Our target is a bacterial HTH arsR-type domain-containing protein.

Target sequence: MNRVVTNIDDVATILKLLGDKTRLTMMALLDNKNCCVCELVEFFQMSQPAISQHLRKLKDAGLLNETKKAQWVFYSVNKEHEMYSLIQDILAHVPDQQEKLKELEEKGTRILCE

Starting antibody Fv, numbered sequentially along each chain: VH: QVQLTESGPGLVAPSQSLSITCTVSGFEDYYPRDHWVRQPPGKGLEWLVVIGDEGEESYNSALKSRLSISKDNSKSQVFLKMNSLQTDDTAMYYCARGSTIQYWGQGTTLTVSS VL: DIELTQSPATLSVTPGDSVSLSCRASQSVEAFLHWYQQKSHESPRLLIKYAPILVSGIPSRFSGSGSGTDFTLSINSVETEDFGMYFCQQSFNDPYTFGGGTKLEIK

Predicted structure:
């Protein structure tokens, strides 16, 4: 792929997408763990359609990988994206989401998506 | 512990409006989505409406023109308003909380009768 | 709207029996199917979420399975406190909808 990394339009697109609090938090979470939609619904306490709309925007921009596993669809950050280093730089300023994930697991909500 | 308590008028004449208040108490450590669900005597459950933490609303499509939901976070209250009441609106009205509807109030009975 | 059809309408059993309750959706709801118990004169109680996920505090004799359009709630060795109504509910699309219910009663 011959994509120009210094392209202003592409950088602006990434910044606009991650300028949303929910999508920024999603990227921080998914950079460290594959999650299915139901885990994201529980994490964010939003409706499934709202979560799916955010995921679609990120996926359409090439920022997510989608994998089917039995009845579940899992999402993860696309670490092969040309601007992944920019995404990592942005996420370095976002609080670690792993503490909230541990809380969900400790409530006995083992996500059987795996 | 989370507790939800509905307060409503009990008996209302046809064509009048309903206003029901749900008061939520107890410690809450996640973003609430608050629902109204009704159950006519001897019948099943009917989902009516939800309001999310940021005020986003979604309605039962058949009843949308007669329903509104609002909340006052400073008082931990959720409000249901329903216009143009008819006798078939007679039901138990529940408020409930969660992205999965996990916490339920005890319900308040509405009778619509001349 | 997504219609949920529960069967059977009534299930008569003796304590100690194992049972399965069916919920069928008119179109795929993926895994966004939840199960509630409602005892006489009580509010509904969430038992199972997202098809197989047991809610914290619910006895392990309850389990759920299925995806897409066909879902099952199973109760292994029914206890006397389990008698009542059981409802399925989908959260895949607006409006959210409930099934008509299955009554679990003592034989």
């Amino acid at each position: 792929m011959n994509r120009v990394v210094t392209n202003i339009d592409d950088v602006a697109t990434i910044l606009k997408l991650l300028g949303d609090k929910t999508r920024l938090t999603m990227m921080a979470l998914l950079d460290n763990k594959n999650c299915c939609v139901c885990e994201l619904v529980e994490f964010f306490q939003m409706s499934q359609p709202a979560i799916s709309q955010h995921l679609r925007k990120l996926k359409d921009a090439g920022l997510l990988n989608e994998t089917k596993k039995a009845q579940w669809v899992f999402y993860s950050v696309n670490k092969e994206h040309e601007m992944y280093s920019l995404i990592q730089d942005i996420l370095a300023h976002v609080p670690d989401q792993q503490e909230k994930l541990k809380e969900l697991e400790e409530k006995g909500t083992r996500i059987l998506c795996e | 512990q989370v507790q939800l308590t509905e307060s409503g008028p009990g008996l209302v004449a046809p064509s009048q409006s309903l206003s029901i208040t749900c008061t939520v108490s107890g410690f809450e450590d996640y973003y609430p989505r608050d629902h109204w669900v009704r159950q006519p005597p001897g019948k099943g459950l009917e989902w009516l409406v939800v309001i999310g933490d940021e005020g986003e609303e979604s309605y039962n499509s058949a009843l949308k023109s007669r329903l509104s939901i609002s909340k006052d976070n400073s008082k931990s209250q959720v409000f249901l308003k329903m216009n143009s009441l008819q006798t078939d609106d007679t039901a138990m009205y529940y408020c409930a909380r969660g992205s999965t509807i996990q916490y339920w109030g005890q319900g308040t009975t509405l009778t619509v009768s001349s | 709207d997504i219609e949920l059809t529960q069967s059977p309408a009534t299930l008569s059993v003796t304590p100690g029996d194992s049972v399965s309750l069916s919920c069928r959706a008119s179109q795929s709801v993926e895994a966004f199917l939840h199960w509630y118990q409602q005892k006489s004169h009580e509010s509904p109680r969430l038992l199972i979420k997202y098809a197989p996920i047991l809610v914290s505090g619910i006895p392990s004799r309850f389990s759920g399975s299925g995806s897409g359009t066909d879902f099952t709630l199973s109760i292994n060795s029914v206890e006397t406190e389990d008698f009542g109504m059981y409802f399925c509910q989908q959260s895949f699309n607006d409006p959210y909808t409930f099934g008509g219910g299955t009554k679990l009663e003592i034989k």

Nothing here has been measured: every structure and every outcome is a computed prediction.

We begin with heavy E28S, and the modelled interaction gets stronger. The glutamate, in CDR-H1, has no lasting contact with the target, whereas the serine hydrogen bonds to target K107. An acid might seem the natural partner for a lysine, but the short hydroxyl side chain is apparently better placed. This design becomes the running best, and each new design builds on the running best of the moment.

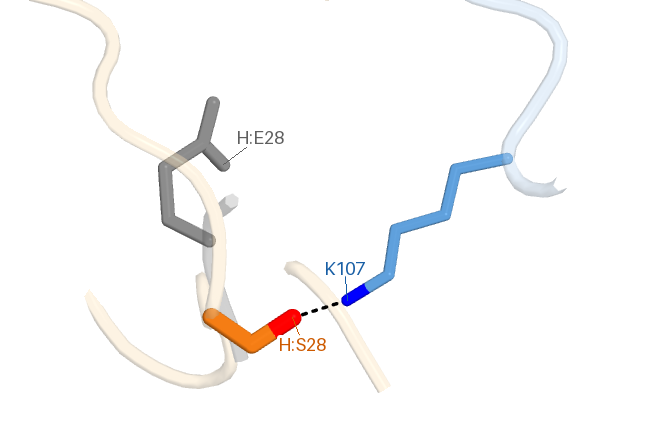
Heavy E28S near target K107, with the old binder laid onto the new pose, the old side chain gray, the new one orange and the target blue. Throughout, dashed lines are the polar contacts of just the one model drawn; the text follows the consensus of the predictions, so the two can differ.

The next design pairs heavy S28D with light F32Y, and the modelled interaction gets much weaker. Beforehand, heavy S28 bonds to target K107, and light F32, in CDR-L1, rests against target V37, C38 and Q48. The variant has no reliable pose, so we cannot read its contacts. An added hydroxyl may suit that partly nonpolar patch poorly, but either mutation could be responsible.

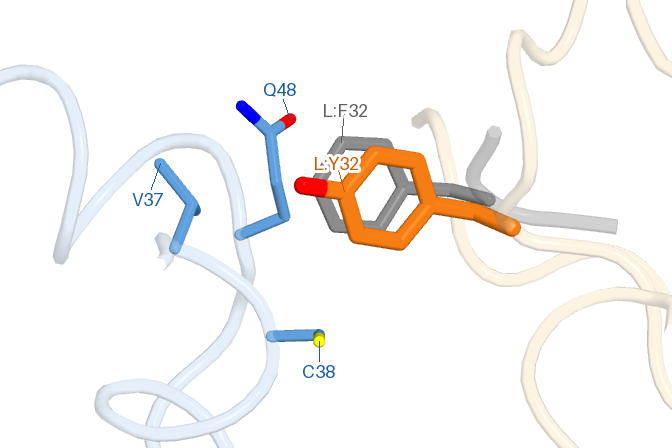
Light F32Y with target V37, C38 and Q48.

Heavy S99L with light F32H also gives a much weaker modelled interaction. Heavy S99, in CDR-H3, holds target Q45 through both side-chain and backbone hydrogen bonds. Leucine replaces its hydroxyl with bulk, while histidine makes the ring at light 32 smaller and more polar. The model cannot place this binder with confidence, leaving both explanations open.

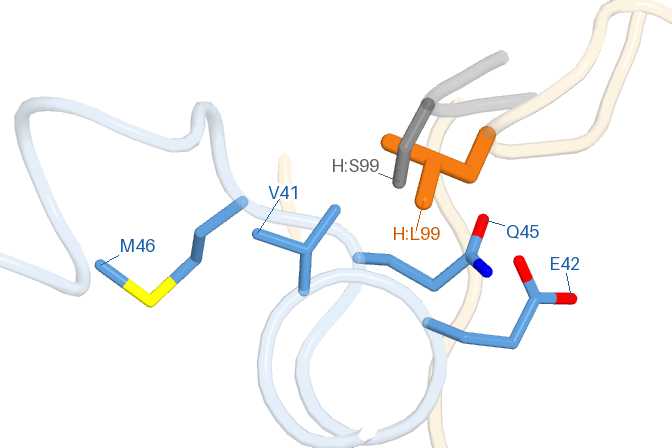
Heavy S99L among target V41, E42, Q45 and M46.

Now take heavy P32S, which strengthens the modelled interaction. The proline in CDR-H1 lies against target Q45, and the serine only grazes it. Its neighbour, heavy Y31, however, gains contact with target F43 and F44. Removing the rigid proline may let the loop present that tyrosine better. We carry the mutation forward.

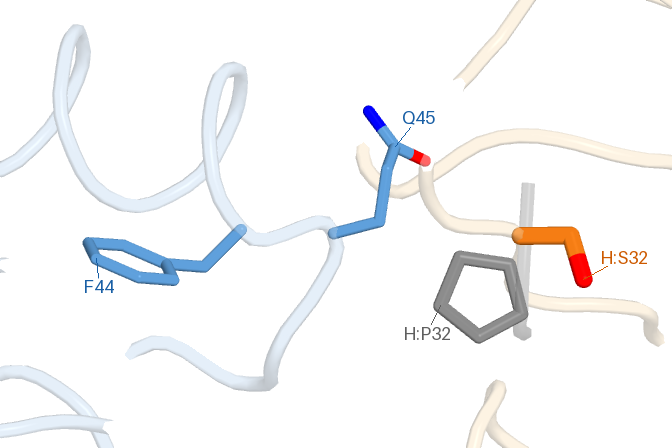
Heavy P32S beside target F44 and Q45.

With heavy T100Y and light K49H, P52T and I53W together, the modelled interaction gets weaker. Heavy Y100 sits more fully against target E42 than the threonine does, and the framework residue light H49 settles against target I111. In CDR-L2, light 52 still only brushes target Q71, while light W53 trades target W72 and I111 for L112. Elsewhere, heavy S99 gains contact with target V41, but heavy D29 loses its salt bridge to target K107. The losses seem to outweigh the gains, though we cannot blame any one mutation.

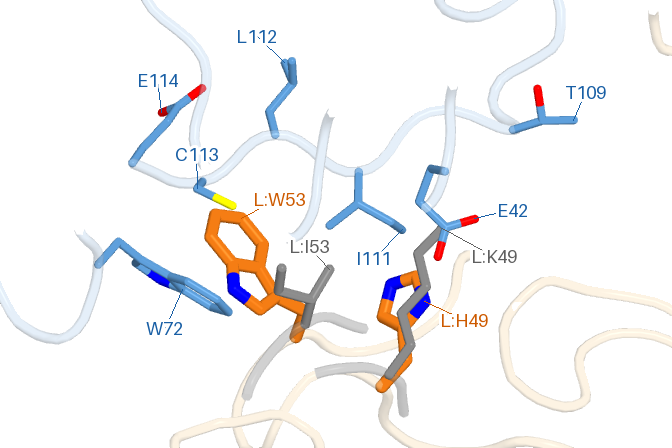
Light I53W and K49H with target residues including E42, W72, I111 and L112.

Combining heavy S99F with light Y50R weakens the modelled interaction sharply. In the running best, both original residues hydrogen bond to target E42, and the ring of light Y50, in CDR-L2, also lies against target C38 and I111. Arginine could in principle pair with that glutamate, yet no trustworthy pose emerges. Losing the ring, crowding heavy 99, or both may be the cause.

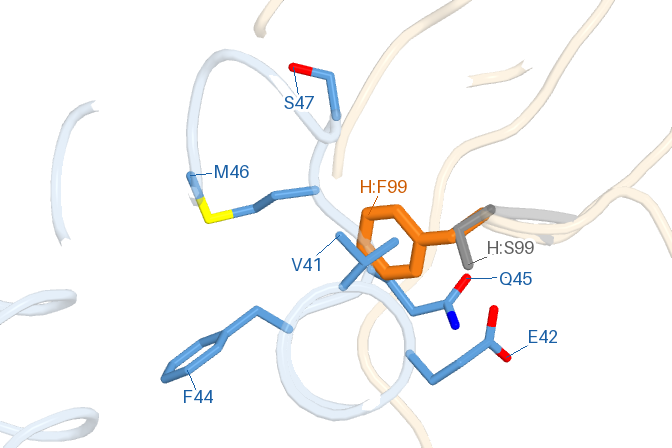
Heavy S99F, laid onto the earlier design's pose, with target V41, E42 and F44 through S47.

Heavy Y31N, on its own, leaves the modelled interaction weaker. The tyrosine lies across target F43, F44 and Q45, while the asparagine only skims the latter two. A small amide probably cannot replace the broad surface that a ring offers these aromatic neighbours. The tyrosine stays.

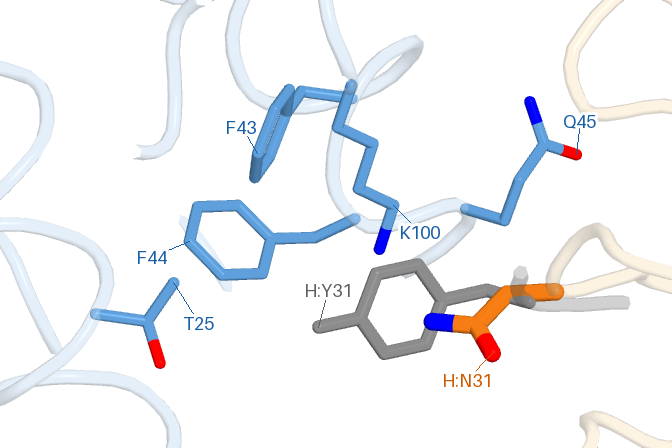
Heavy Y31N with target T25, F43, F44, Q45 and K100.

Over in CDR-L3 we have light D94N, and the modelled interaction weakens. The mutation removes a negative charge with little change in shape. Neither side chain keeps a steady hold on the target here, so the contacts do not explain the result.

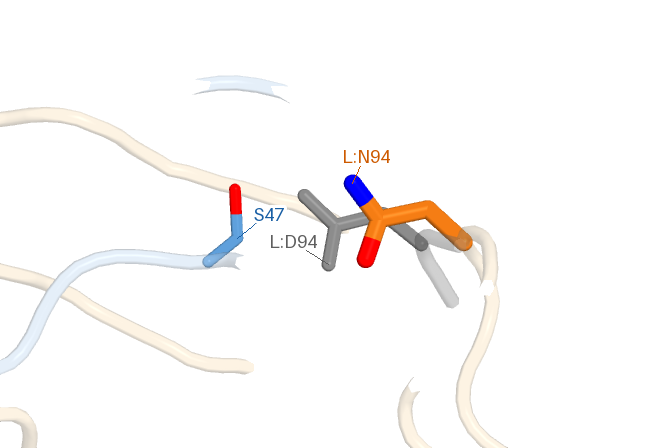
Light D94N near target S47.

Heavy S99N with light K49T leaves the modelled interaction about the same. The serine's side-chain bonds to target E42 and Q45 give way to asparagine's bonds to the backbone of target V41 and M46, while the backbone bond to target Q45 survives. Light 49 is only loosely engaged before and after. One polar arrangement appears to substitute for another, and the running best stands.

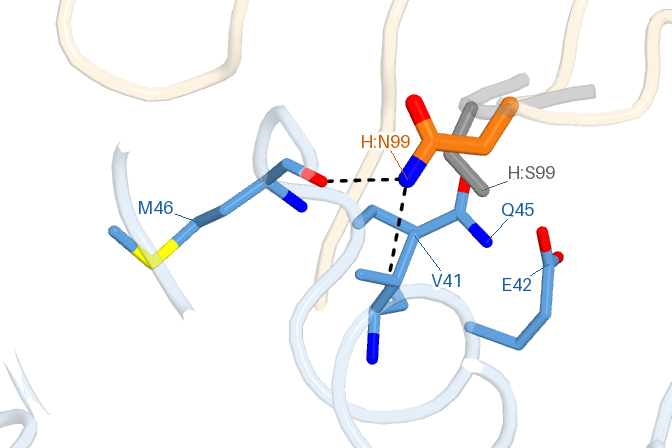
Heavy S99N with target V41, E42, Q45 and M46.

When heavy S32Y and heavy S99A arrive together, the modelled interaction gets stronger. Heavy Y32, like the serine, only grazes target Q45. Heavy A99 gives up the hydroxyl's hydrogen bonds but still sits against target Q45 and bonds to it through its backbone. That suggests the hydroxyl is dispensable, although the contacts do not reveal where the gain comes from. Both mutations join the running best.

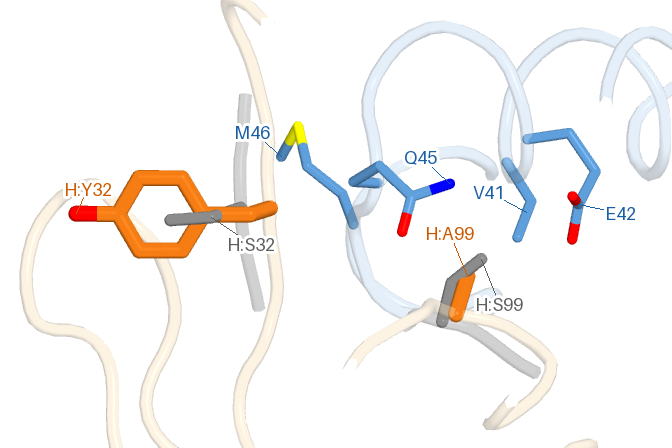
Heavy S99A and S32Y with target V41, E42, Q45 and M46.

Next come heavy Y30F and light Y50Q, for a far weaker modelled interaction. Heavy 30 loses its contact with target K100. Light Q50 still reaches target C38 and I111, but no longer touches or bonds to E42. Light P52 and I53 also come away from target W72, and light F92 loses its backbone bond to target Q48. The tyrosine at light 50 may brace this whole side of the interface, though the heavy mutation could contribute too.

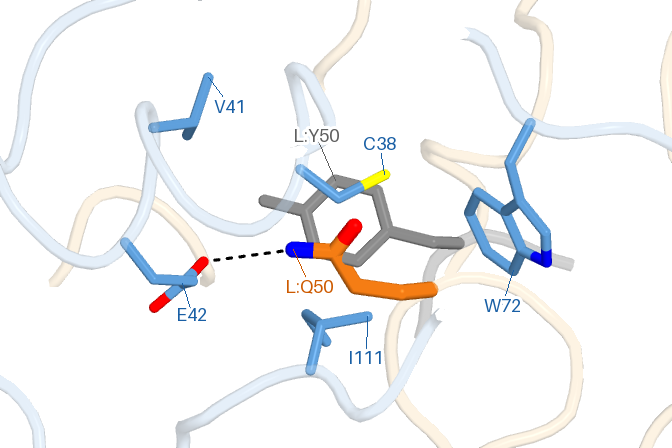
Light Y50Q with target C38, V41, E42, W72 and I111.

Heavy Y103F plus light A31V makes the modelled interaction stronger. In CDR-H3, heavy Y103 hardly reaches target T109, whereas the phenylalanine rests against both K107 and T109. In CDR-L1, valine keeps alanine's contact with target W72 and adds Q71. Heavy V2 and F27 now close around target K107, and heavy G26 bonds to it through its backbone. In exchange, heavy D29 loses its salt bridge to that lysine, and heavy Y31 leaves target F43 and Q45. Closer nonpolar packing plausibly explains the gain, and we keep both mutations without knowing their separate shares.

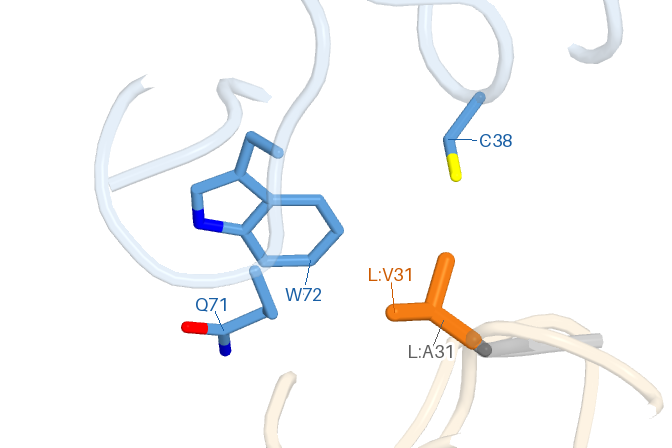
Light A31V beside target C38, Q71 and W72.

Consider heavy Y32G and F103Y together with light Y50L and S91R: the modelled interaction becomes much weaker. By now, heavy Y32 lies against target Q45 and bonds to E103, and glycine has no side chain to do either. Leucine at light 50 lacks the hydroxyl that bonds to target E42. The other mutations return a hydroxyl near target K107 and put a long, charged side chain near target Q48. Without a dependable pose, we cannot separate these effects.

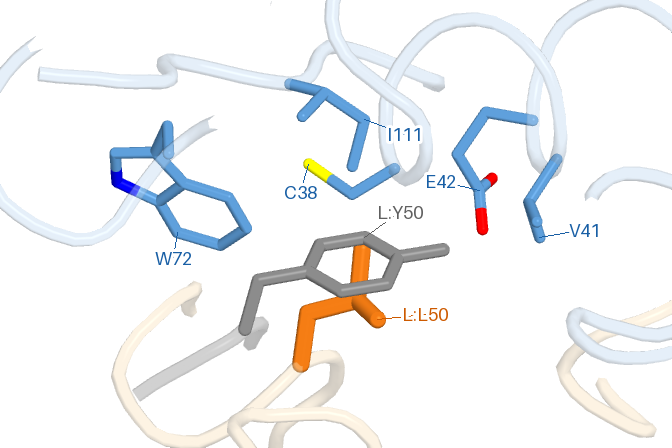
Light Y50L with target C38, V41, E42, W72 and I111.

Another design brings heavy R33M and G98T with light N93Q and P95A, and the modelled interaction grows stronger. Heavy M33 keeps arginine's contacts with target Q45 and M46, shedding the charge and the contact with S47. Heavy T98 reaches target T109, where glycine only brushes Q45. Light 93 remains marginal at target P49, and light 95 has no steady contact either way.

Around them, heavy Y32 settles against target E103, and heavy Q102 bonds to target T109 and the K107 backbone. Heavy A99 and F103 lose their packing against target Q45 and T109, respectively. The contacts point toward the heavy mutations, but none is tested alone. All four go forward.

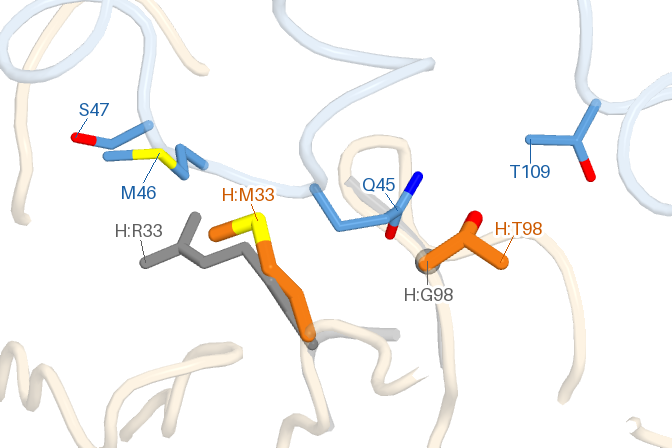
Heavy R33M and G98T with target Q45, M46, S47 and T109.

With light S91Y, we get a weaker modelled interaction. The serine in CDR-L3 scarcely meets target Q48, and the tyrosine gains a contact with target S47. Yet heavy Y32 and T98 lose their packing against target E103 and T109, and heavy T100 loses its bond to target E42. The larger ring may shift the target away from the heavy chain, so that a local gain costs more elsewhere.

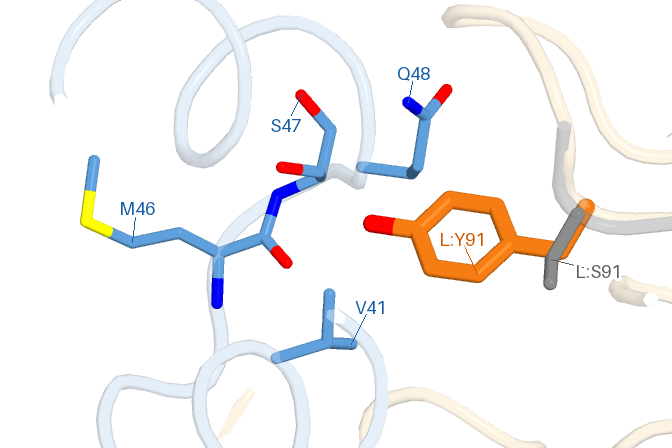
Light S91Y with target V41, M46, S47 and Q48.

Light F32I weakens the modelled interaction as well. Phenylalanine spans target V37, C38 and Q48, while isoleucine reaches only Q48. Light I53 also leaves target I111, and light F92 loses its hold on target Q48. Being hydrophobic is apparently not enough here, and the reach of the flat ring seems to matter.

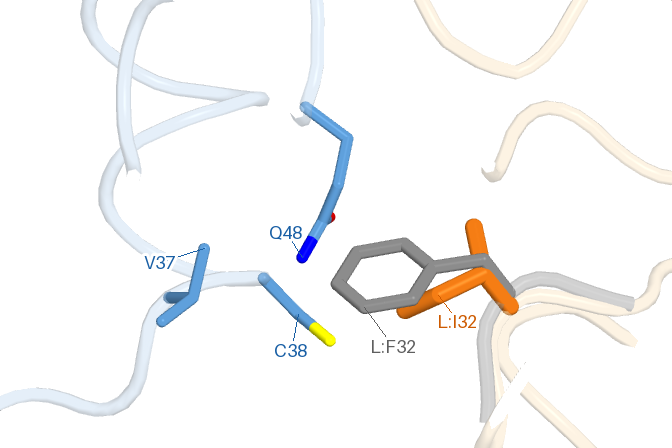
Light F32I with target V37, C38 and Q48.

The overall best is therefore the design carrying heavy E28S, P32Y, R33M, G98T, S99A and Y103F, with light A31V, N93Q and P95A. Its modelled interaction is much stronger than that of the starting antibody, and its interface is predicted with confidence.

Its sequence: VH: QVQLTESGPGLVAPSQSLSITCTVSGFSDYYYMDHWVRQPPGKGLEWLVVIGDEGEESYNSALKSRLSISKDNSKSQVFLKMNSLQTDDTAMYYCARTATIQFWGQGTTLTVSS VL: DIELTQSPATLSVTPGDSVSLSCRASQSVEVFLHWYQQKSHESPRLLIKYAPILVSGIPSRFSGSGSGTDFTLSINSVETEDFGMYFCQQSFQDAYTFGGGTKLEIK

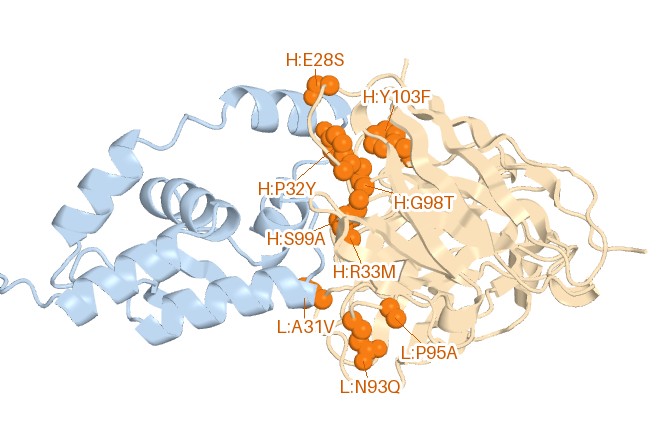
The whole final complex, with the target pale blue, the binder pale orange and the side chains that differ from the start as orange spheres.

So what does this target want? On the light chain, the predictions favor phenylalanine at 32, covering target V37, C38 and Q48, and tyrosine at 50, bonding to target E42 while lying against C38, W72 and I111. Every design that replaces either fares worse, although light 50 never changes alone. Light K49 adds a salt bridge to target E42, and modest nonpolar side chains at light 31, 52 and 53 surround target W72.

On the heavy chain, they favor serine at 28, which ends up bonded to target E103, and tyrosines at 30, 31 and 32, with the outer two engaging the target helix from E99 to L104. Heavy V2, F27 and F103 give target K107 a nonpolar setting, and uncharged polar residues at heavy 98, 100 and 102 meet target T109 and E42. Heavy M33 covers target Q45 and M46, while a small residue at heavy 99 bonds to Q45 through its backbone.

The predictions argue against removing the rings at heavy 31 and light 32 or 50, and against adding bulk at light 91. Large hydrophobic residues at heavy 99 also look unfavorable, though we see them only alongside other mutations. Throughout, the predictions favor designs that keep both chains seated on the target together.